# Designing an antibody Fv against a DUF4440 domain-containing protein

The target, a DUF4440 domain-containing protein from Pseudomonadota: MDDRQTIVRANVLKAAVEDLLNNRQLSVEEAMDRHFSPDFRQCTNGFREDRTAVSERIVQLREDLQHATFVVRDEFCCGNRYAQRHTIALAMRHGPALALNVYVFAERDADGRFLWIDEAVHPAAVA

The starting Fv, numbered sequentially along each chain: VH: EVQLVQSGAEVKKPGASVKVSCKASGYNMIYRQLSWVRQAPGQRLEWMGYIDPKDEDTKYNEKFTGRVTITRDTSASTAYMELSSLRSEDTAVYYCARGRPLLFPPFGNILVYWGQGTLVTVSS VL: DIQMTQSPSSLSASVGDRVTITCRASQDIQYAINWYQQKPGKAPKLLLYYAIYLRSGVPSRFSGSGSGTDYTLTISSLQPEDFATYFCQQGLTPPLTFGGGTKVEIK

Backbone model:
């Protein structure tokens, strides 16, 4: 019996990040509510944040960010489990540009919202 | 243009206190960390602490805990560092520097803009 | 606290030389290293952040590299205006800590 279809869902995390960083018609909390569980937690390079800490950090980022360019390199889903790899470039209003390579493991709830994200982040070359 | 302009040089006696000001322009002080860093003659830079956008989120280097207080007056766009119970080894140039908020932990704390420095001389 | 060990403490070089300055952190700092230039009587100036990124306006002869505990600042072709002291700084966790500095003197 084969009931383990893997569905590649294009741009799931990209859509979330676009709403958080580029879609200025949404508040950060509205973007968070759309894509993330009320109990969302994030771990980046071993540093843990709850939903409130992530939201506050994104609010602060929006003040300095001009535009984020998000390029999906790989994306896989299996049931509620999610894996993704991307490059993100941040054009900053008042500082140097930044680029990162990001490797993601996550789980989503039945509504498709992220329950947790565990990610590794490295610097990338800025073109 | 972001600028940090500090108060002038001070001469103090041992046991006194000093309060150095840092007036910020070109940004809103509530959106960025501000750090204080000192440099004794011929020595490395030494981080003293910062004030986070939330008032209760000051963090101090334990070397100075009990003697250093960092505050800000947002309406005057001015931050302050007060160092009490001064000793001769507190003779240094004191800098304010604007931090960058963490986007993700890998960015860390970056000191992008620096004040011109304030020489504090402690002598009898 | 994360200790930063910087070497050499000083060096003399000619205009056009390649200069390499190293910092070793007492633990993995995950690229959270910044480099500053300080000229006598002046405040430090940020040159590089997050190991490899140049601040706007910094000449391309400056570059950074490294990972984990070991990081390097390179000046590919030393210029007369590069006479200064250079400091590394870890920004991973407070207390923020600086290297001891490298004084670059031009022959």
């Amino acid at each position: 019996m084969d009931d383990r279809q893997t569905i590649v869902r294009a741009n799931v995390l990209k859509a979330a990040v676009e709403d958080l960083l580029n879609n200025r018609q949404l508040s950060v909390e509205e973007a968070m509510d759309r894509h993330f569980s009320p109990d969302f937690r994030q771990c980046t390079n071993g540093f843990r944040e709850d939903r409130t800490a992530v939201s506050e950090r994104i609010v602060q980022l929006r003040e300095d960010l001009q535009h984020a360019t998000f390029v999906v390199r790989d994306e896989f889903c299996c049931g509620n489990r999610y894996a993704q790899r991307h490059t993100i470039a941040l054009a900053m209003r008042h500082g140097p540009a930044l680029a990162l390579n990001v490797y993601v493991f996550a789980e989503r709830d039945a509504d498709g919202r992220f329950l947790w994200i565990d990610e590794a982040v490295h610097p990338a070359a800025v073109a | 243009e972001v600028q940090l302009v500090q108060s002038g040089a001070e001469v103090k006696k041992p046991g006194a206190s000093v309060k150095v000001s840092c007036k910020a322009s070109g940004y809103n002080m509530i959106y960025r960390q501000l750090s204080w860093v000192r440099q004794a003659p011929g020595q490395r830079l030494e981080w003293m602490g910062y004030i986070d956008p939330k008032d209760e989120d000051t963090k101090y280097n334990e070397k100075f805990t009990g003697r250093v207080t960092i505050t800000r007056d947002t309406s005057a766009s001015t931050a302050y560092m007060e160092l009490s119970s001064l000793r001769s080894e507190d003779t240094a140039v004191y800098y304010c520097a604007r931090g960058r908020p963490l986007l993700f932990p890998p960015f860390g704390n970056i000191l992008v803009y620096w004040g011109q420095g304030t020489l504090v001389t402690v002598s009898s | 606290d994360i200790q930063m060990t910087q070497s050499p403490s000083s060096l003399s070089a000619s205009v056009g030389d390649r200069v390499t300055i190293t910092c070793r952190a007492s633990q993995d700092i995950q690229y959270a290293i910044n480099w500053y230039q300080q000229k006598p009587g002046k405040a430090p100036k940020l040159l590089l952040y997050y190991a490899i990124y140049l601040r706007s306006g910094v000449p391309s002869r400056f570059s950074g590299s490294g990972s984990g505990t070991d990081y390097t600042l390179t000046i590919s072709s030393l210029q007369p205006e590069d006479f200064a002291t250079y400091f590394c700084q870890q920004g991973l966790t407070p207390p923020l800590t600086f290297g001891g500095g490298t004084k670059v003197e031009i022959k």

Every structure and outcome here comes from computation, not from experiment.

## 1. Heavy-chain Phe104 to Tyr and Phe107 to Gln

Both residues lie in CDR-H3, and their contacts are unknown because the starting Fv cannot be placed reliably. Does this candidate gain or lose predicted affinity?

Result: It gains predicted affinity and becomes the running best. Tyr104 rests against the target's Thr44, Leu100, Val102, Glu119 and Val121, while Gln107 meets Leu100. Added polar groups may help fix the loop's orientation, though neither replacement can be credited alone.

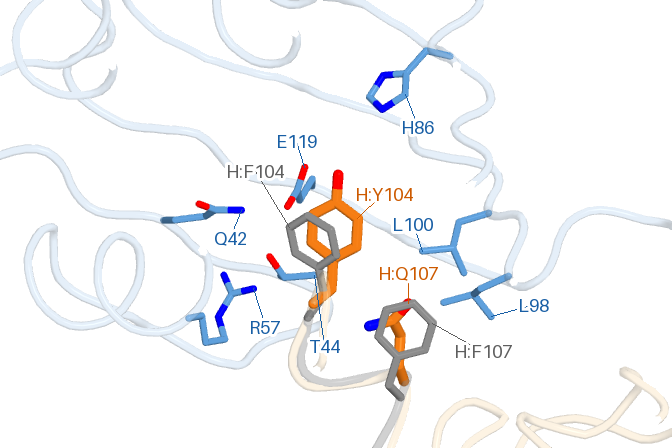
Heavy-chain Phe104 to Tyr and Phe107 to Gln near target Thr44, Leu100 and Glu119, with old side chains gray, new ones orange and target residues blue. The close-ups each come from a single predicted structure, whose polar contacts are dashed; the discussion ignores those that don't recur across predictions.

## 2. Heavy-chain Pro105 to Gly, light-chain Gln30 to Asn

Pro105 lies against target Glu49 and Arg57, and Gln30 in CDR-L1 hydrogen-bonds to the backbone of target Asn45. Do these replacements enhance modelled binding?

Result: No, they reduce it sharply, leaving no reliable binding mode. Glycine may loosen CDR-H3, or the shorter asparagine may fall short of its partner.

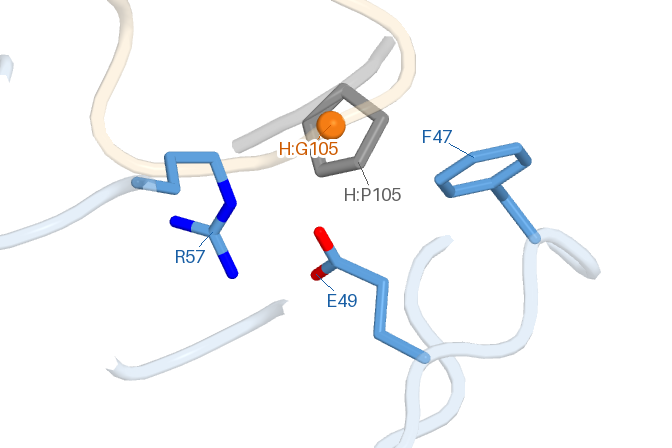
Heavy-chain Pro105 to Gly beside target Phe47, Glu49 and Arg57.

## 3. Heavy-chain Leu103 to Gly, light-chain Tyr53 to Phe

Leu103 touches target Leu61 and Ile88, and its backbone hydrogen-bonds to Arg57. In CDR-L2, Tyr53 covers target Leu98, Ala99, Pro123 and Val126 and bonds to the Ala99 and Ala124 backbones. Is this candidate predicted to bind more tightly than the running best?

Result: Yes, it is, and both replacements carry forward. Gly103 keeps only the Arg57 bond, while Phe53 keeps the packing without the hydrogen bonds. Those lost contacts appear dispensable.

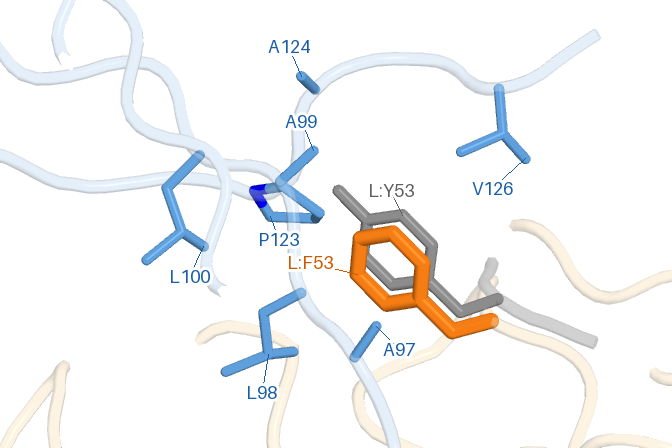
Light-chain Tyr53 to Phe among target Leu98, Ala99, Pro123 and Val126.

## 4. Heavy-chain Pro105 to Ile, light-chain Tyr49 to Phe and Ile52 to Pro

Pro105 now contacts target Leu100 and Val121. The framework's Tyr49 lies along target Pro96, Ala97 and Leu98, bonding to the Ala97 backbone, and Ile52 in CDR-L2 touches Pro123. Is predicted affinity gained or lost?

Result: It is gained, making this the running best. Ile105 meets Thr44 and Val121, Phe49 keeps only Leu98, and Pro52 stays on Pro123. Heavy-chain Tyr104 leaves Glu119, reaches Leu21 and forms a backbone hydrogen bond with Arg57. Together, the replacements may seat CDR-H3 better on the nonpolar surface.

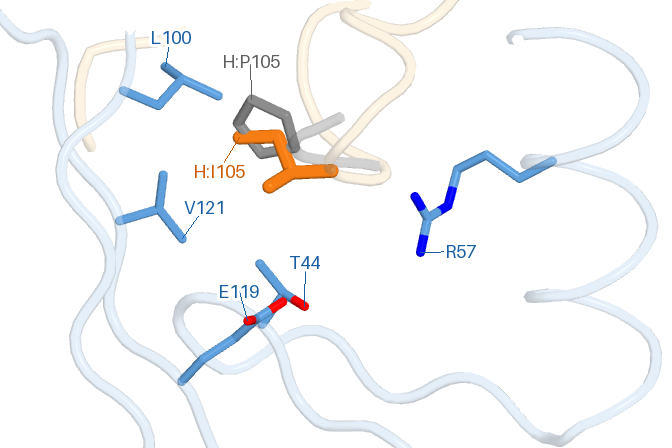
Heavy-chain Pro105 to Ile near target Thr44, Leu100 and Val121.

## 5. Light-chain Pro52 to Gln

Pro52 sits against target Pro123. Does glutamine enhance computed binding?

Result: No, computed binding is about the same, and proline stays. Gln52 keeps that contact and hydrogen-bonds to the Ala124 backbone, perhaps only replacing a bond to water.

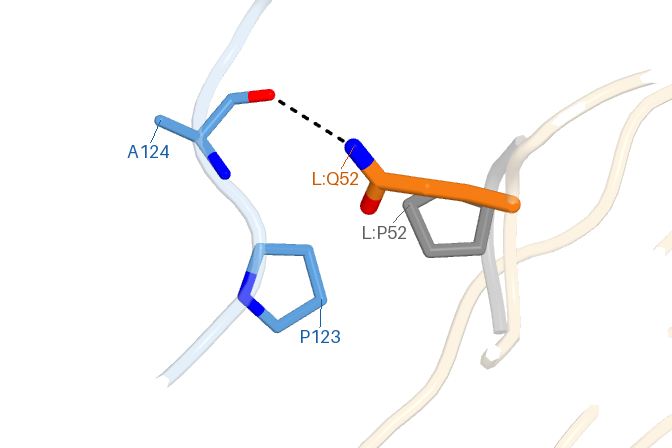
Light-chain Pro52 to Gln beside target Pro123 and Ala124.

## 6. Heavy-chain Pro101 to Tyr and Gly103 to Ser, light-chain Tyr31 to His

In CDR-H3, Pro101 grazes target Arg57, which Gly103 holds through its backbone. Tyr31 in CDR-L1 leans on target His122 and Pro123. Is the modelled binding tighter than the running best's?

Result: No, it is far weaker. Tyr101 finds no stable partner, Ser103 keeps the bond and adds Leu61, and His31 loses His122. Altered loop shape or reduced aromatic packing could be responsible.

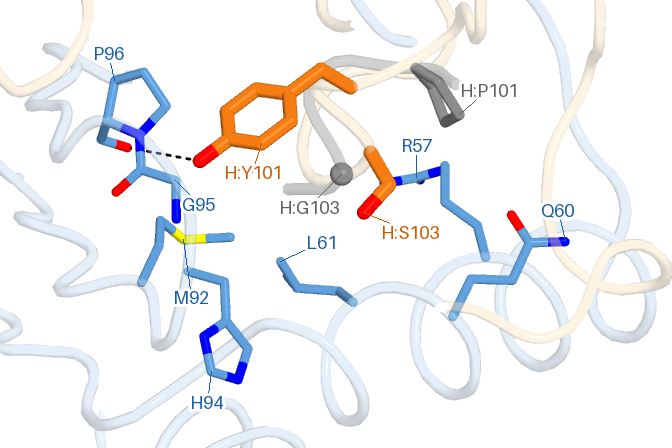
Heavy-chain Pro101 to Tyr and Gly103 to Ser near target Arg57, Gln60 and Leu61.

## 7. Heavy-chain Arg32 to Tyr, light-chain Phe49 to Tyr

Arg32 in CDR-H1 forms a salt bridge with target Asp64, while Phe49 touches Leu98. Does the candidate gain or lose predicted affinity?

Result: It loses a great deal of predicted affinity. Tyr32 still hydrogen-bonds to Asp64 but cannot pair with its charge. Tyr49 trades Leu98 for Pro96 and the Ala97 backbone. Since earlier running bests carried Tyr49, the missing charge is the likelier cause, though it is not tested alone.

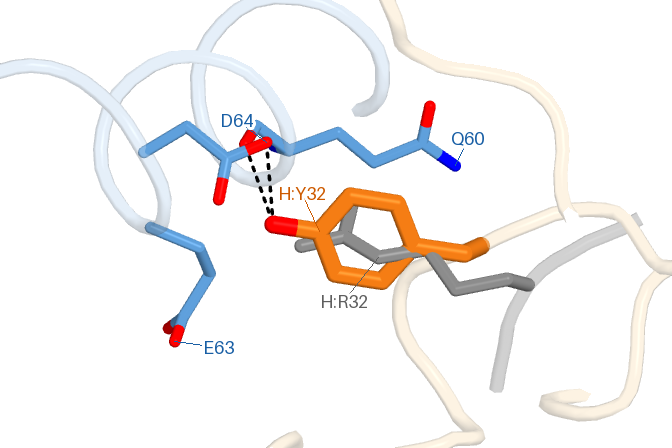
Heavy-chain Arg32 to Tyr facing target Gln60, Glu63 and Asp64.

## 8. Light-chain Tyr31 to Thr and Tyr50 to Ile

Tyr31 contacts target His122 and Pro123, and Tyr50 in CDR-L2 contacts Leu100 and Pro123. Does this pair enhance predicted binding?

Result: No, it greatly reduces it. Neither new residue holds a lasting contact, and the Fv shifts on the target. These smaller, branched side chains probably lack the rings' reach around Pro123.

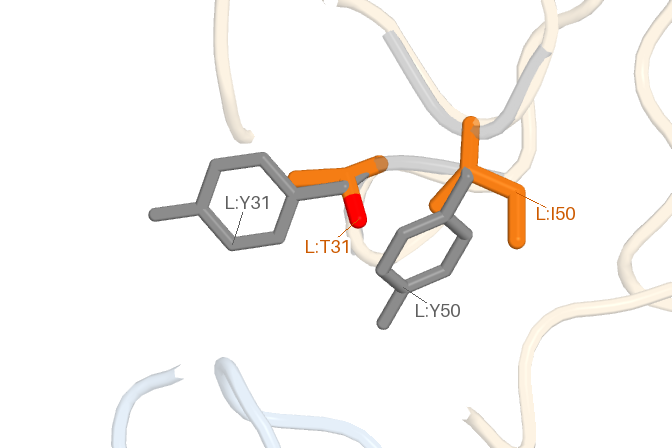
Light-chain Tyr31 to Thr and Tyr50 to Ile, with the earlier binder overlaid on this candidate's pose and no target residue near enough to draw.

## 9. Light-chain Ser56 to Val

Ser56 in CDR-L2 just brushes target Gly95 and Pro96. Is valine expected to bind more tightly?

Result: No, expected binding is essentially unchanged, so serine remains. Val56 settles against His94 and Gly95, but nonpolar contact with this loop seems to be worth little.

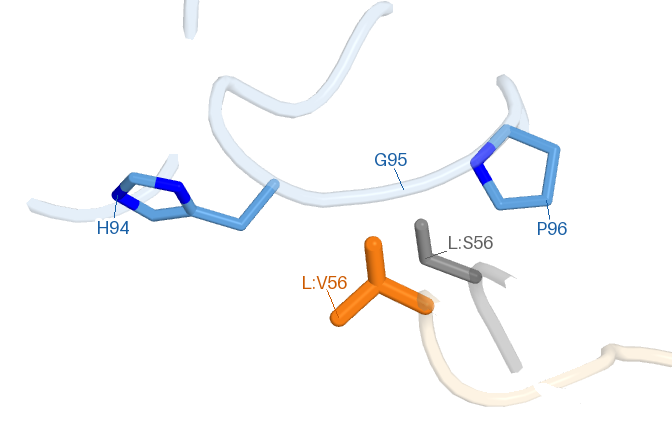
Light-chain Ser56 to Val beside target His94, Gly95 and Pro96.

## 10. Light-chain Tyr50 to Phe and Phe53 to Met

Both rings touch target Leu100 and Pro123, and Phe53 also reaches Leu98. Does predicted affinity rise or fall?

Result: It falls. Phe50 keeps its contacts and adds His122, but Met53 retains only Pro123. A flexible methionine may cover the target's leucines less well than a flat ring.

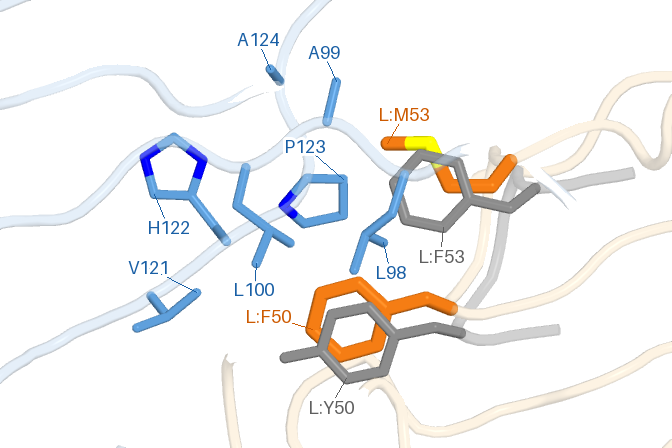
Light-chain Tyr50 to Phe and Phe53 to Met near target Leu98, Leu100 and Pro123.

## 11. Heavy-chain Gly103 to Gln, light-chain Ser56 to Met

Gly103 bonds to target Arg57, and Ser56 skims Gly95 and Pro96. Do longer side chains enhance modelled binding?

Result: No, they reduce it. Met56 meets His94 and Gly95, as the neutral valine did. Gln103 touches Leu61 but loses the Arg57 bond, and heavy-chain Ile105 and Gln107 release Thr44. That points toward a disturbed CDR-H3.

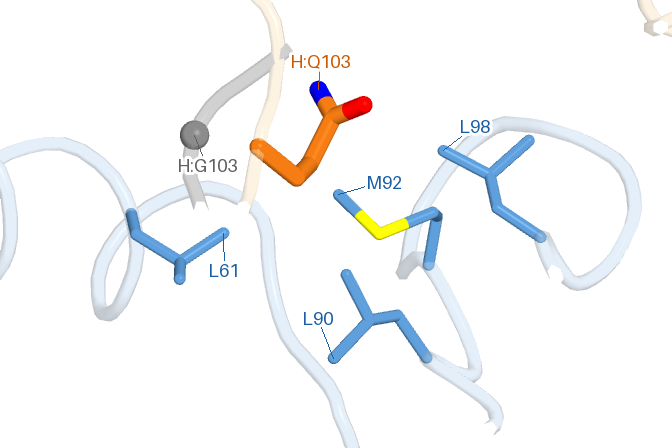
Heavy-chain Gly103 to Gln near target Leu61, Leu90 and Met92.

## 12. Light-chain Phe53 to Arg

Phe53 lies across target Leu98, Leu100 and Pro123. Is arginine predicted to bind more tightly than the running best?

Result: No, predicted binding is far weaker, and the Fv can no longer be placed with confidence. This nonpolar patch probably cannot accommodate a charge in place of the ring.

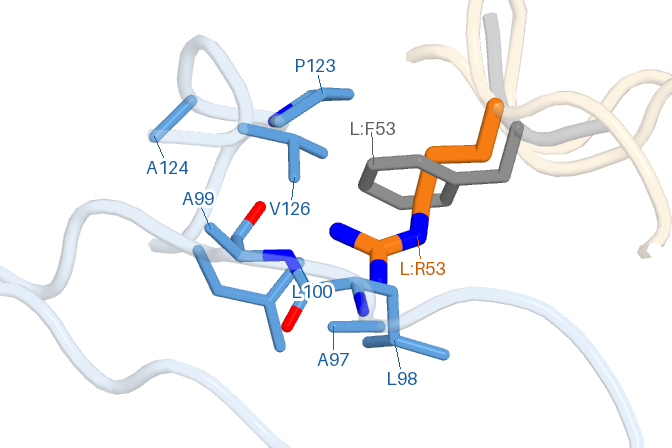
Light-chain Phe53 to Arg overlaid on the earlier pose, near target Leu98, Leu100 and Pro123.

## 13. Light-chain Leu54 to Asp

Leu54 in CDR-L2 makes only glancing contact with target Pro96. Does aspartate gain or lose computed affinity?

Result: It loses computed affinity. Asp54 makes fuller contact with Pro96, and light-chain Phe53 adds Val126, so the contacts do not explain the drop.

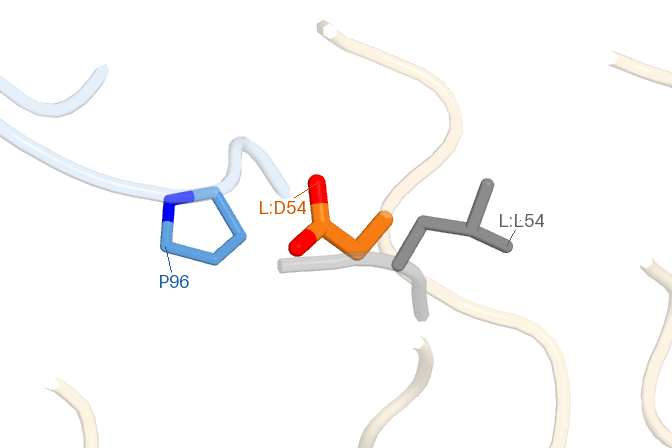
Light-chain Leu54 to Asp beside target Pro96.

## 14. Light-chain Ser56 to Asp

Ser56 sits at the fringe of target Gly95 and Pro96. Does aspartate enhance predicted binding?

Result: Yes, it does, and this candidate becomes the running best. Asp56 touches His94 and Gly95, just as valine and methionine did, so the benefit may come from its charge near the histidine. Heavy-chain Arg32 also gains a salt bridge to target Glu63, although that appeared in candidates 5 and 6 without improvement.

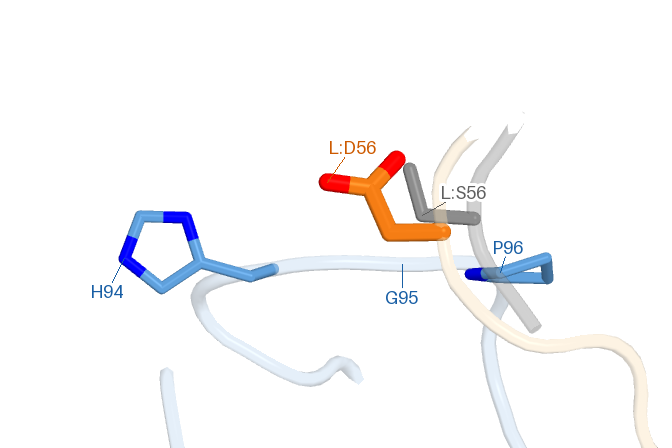
Light-chain Ser56 to Asp beside target His94, Gly95 and Pro96.

## 15. Heavy-chain Gly103 to Val

Gly103 holds target Arg57 through its backbone. Is the modelled binding tighter with valine?

Result: No, it is much weaker. Val103 contacts Leu61 but gives up the Arg57 bond, and heavy-chain Arg32 loses target Asp64. Leucine and serine both kept the Arg57 bond, so size alone is an unlikely explanation. Valine's branching close to the backbone may distort the loop.

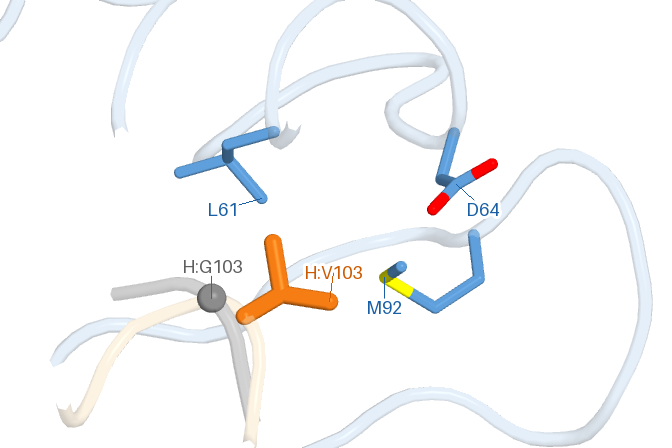
Heavy-chain Gly103 to Val near target Leu61, Asp64 and Met92.

## What this target wants from a binder

The best design is candidate 14, which has a confidently modelled interface and far better predicted binding than the start: VH: EVQLVQSGAEVKKPGASVKVSCKASGYNMIYRQLSWVRQAPGQRLEWMGYIDPKDEDTKYNEKFTGRVTITRDTSASTAYMELSSLRSEDTAVYYCARGRPLGYIPQGNILVYWGQGTLVTVSS VL: DIQMTQSPSSLSASVGDRVTITCRASQDIQYAINWYQQKPGKAPKLLLFYAPFLRDGVPSRFSGSGSGTDYTLTISSLQPEDFATYFCQQGLTPPLTFGGGTKVEIK

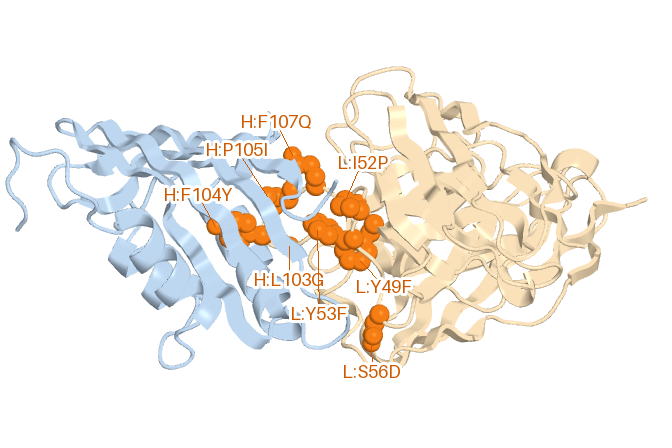
The final complex, with the target pale blue, the binder pale orange and side chains that differ from the start as orange spheres.

In the heavy chain, the predictions favor Tyr104 nestled among target Leu21, Ile88, Leu90 and Leu100 and hydrogen-bonded to His86. Glycine suits position 103, whose backbone binds Arg57. Nonpolar Ile105 and Pro106 cover target Thr44, and Gln107 bonds to its backbone. Positive charges meet the target's acidic helix, with Arg32 pairing with Glu63 and Asp64, and Lys54 with Glu56.

In the light chain, they favor aromatic rings at 31, 49, 50 and 53 over target Leu98, Leu100, His122 and Pro123, plus aspartate at 56 beside His94. Position 52 accepts proline or glutamine.

They disfavor valine at heavy-chain 103, arginine at light-chain 53 and aspartate at light-chain 54. Less certainly, because these were tested in combination, they argue against removing the charge of heavy-chain Arg32, putting glycine at heavy-chain 105 or shrinking the light-chain rings.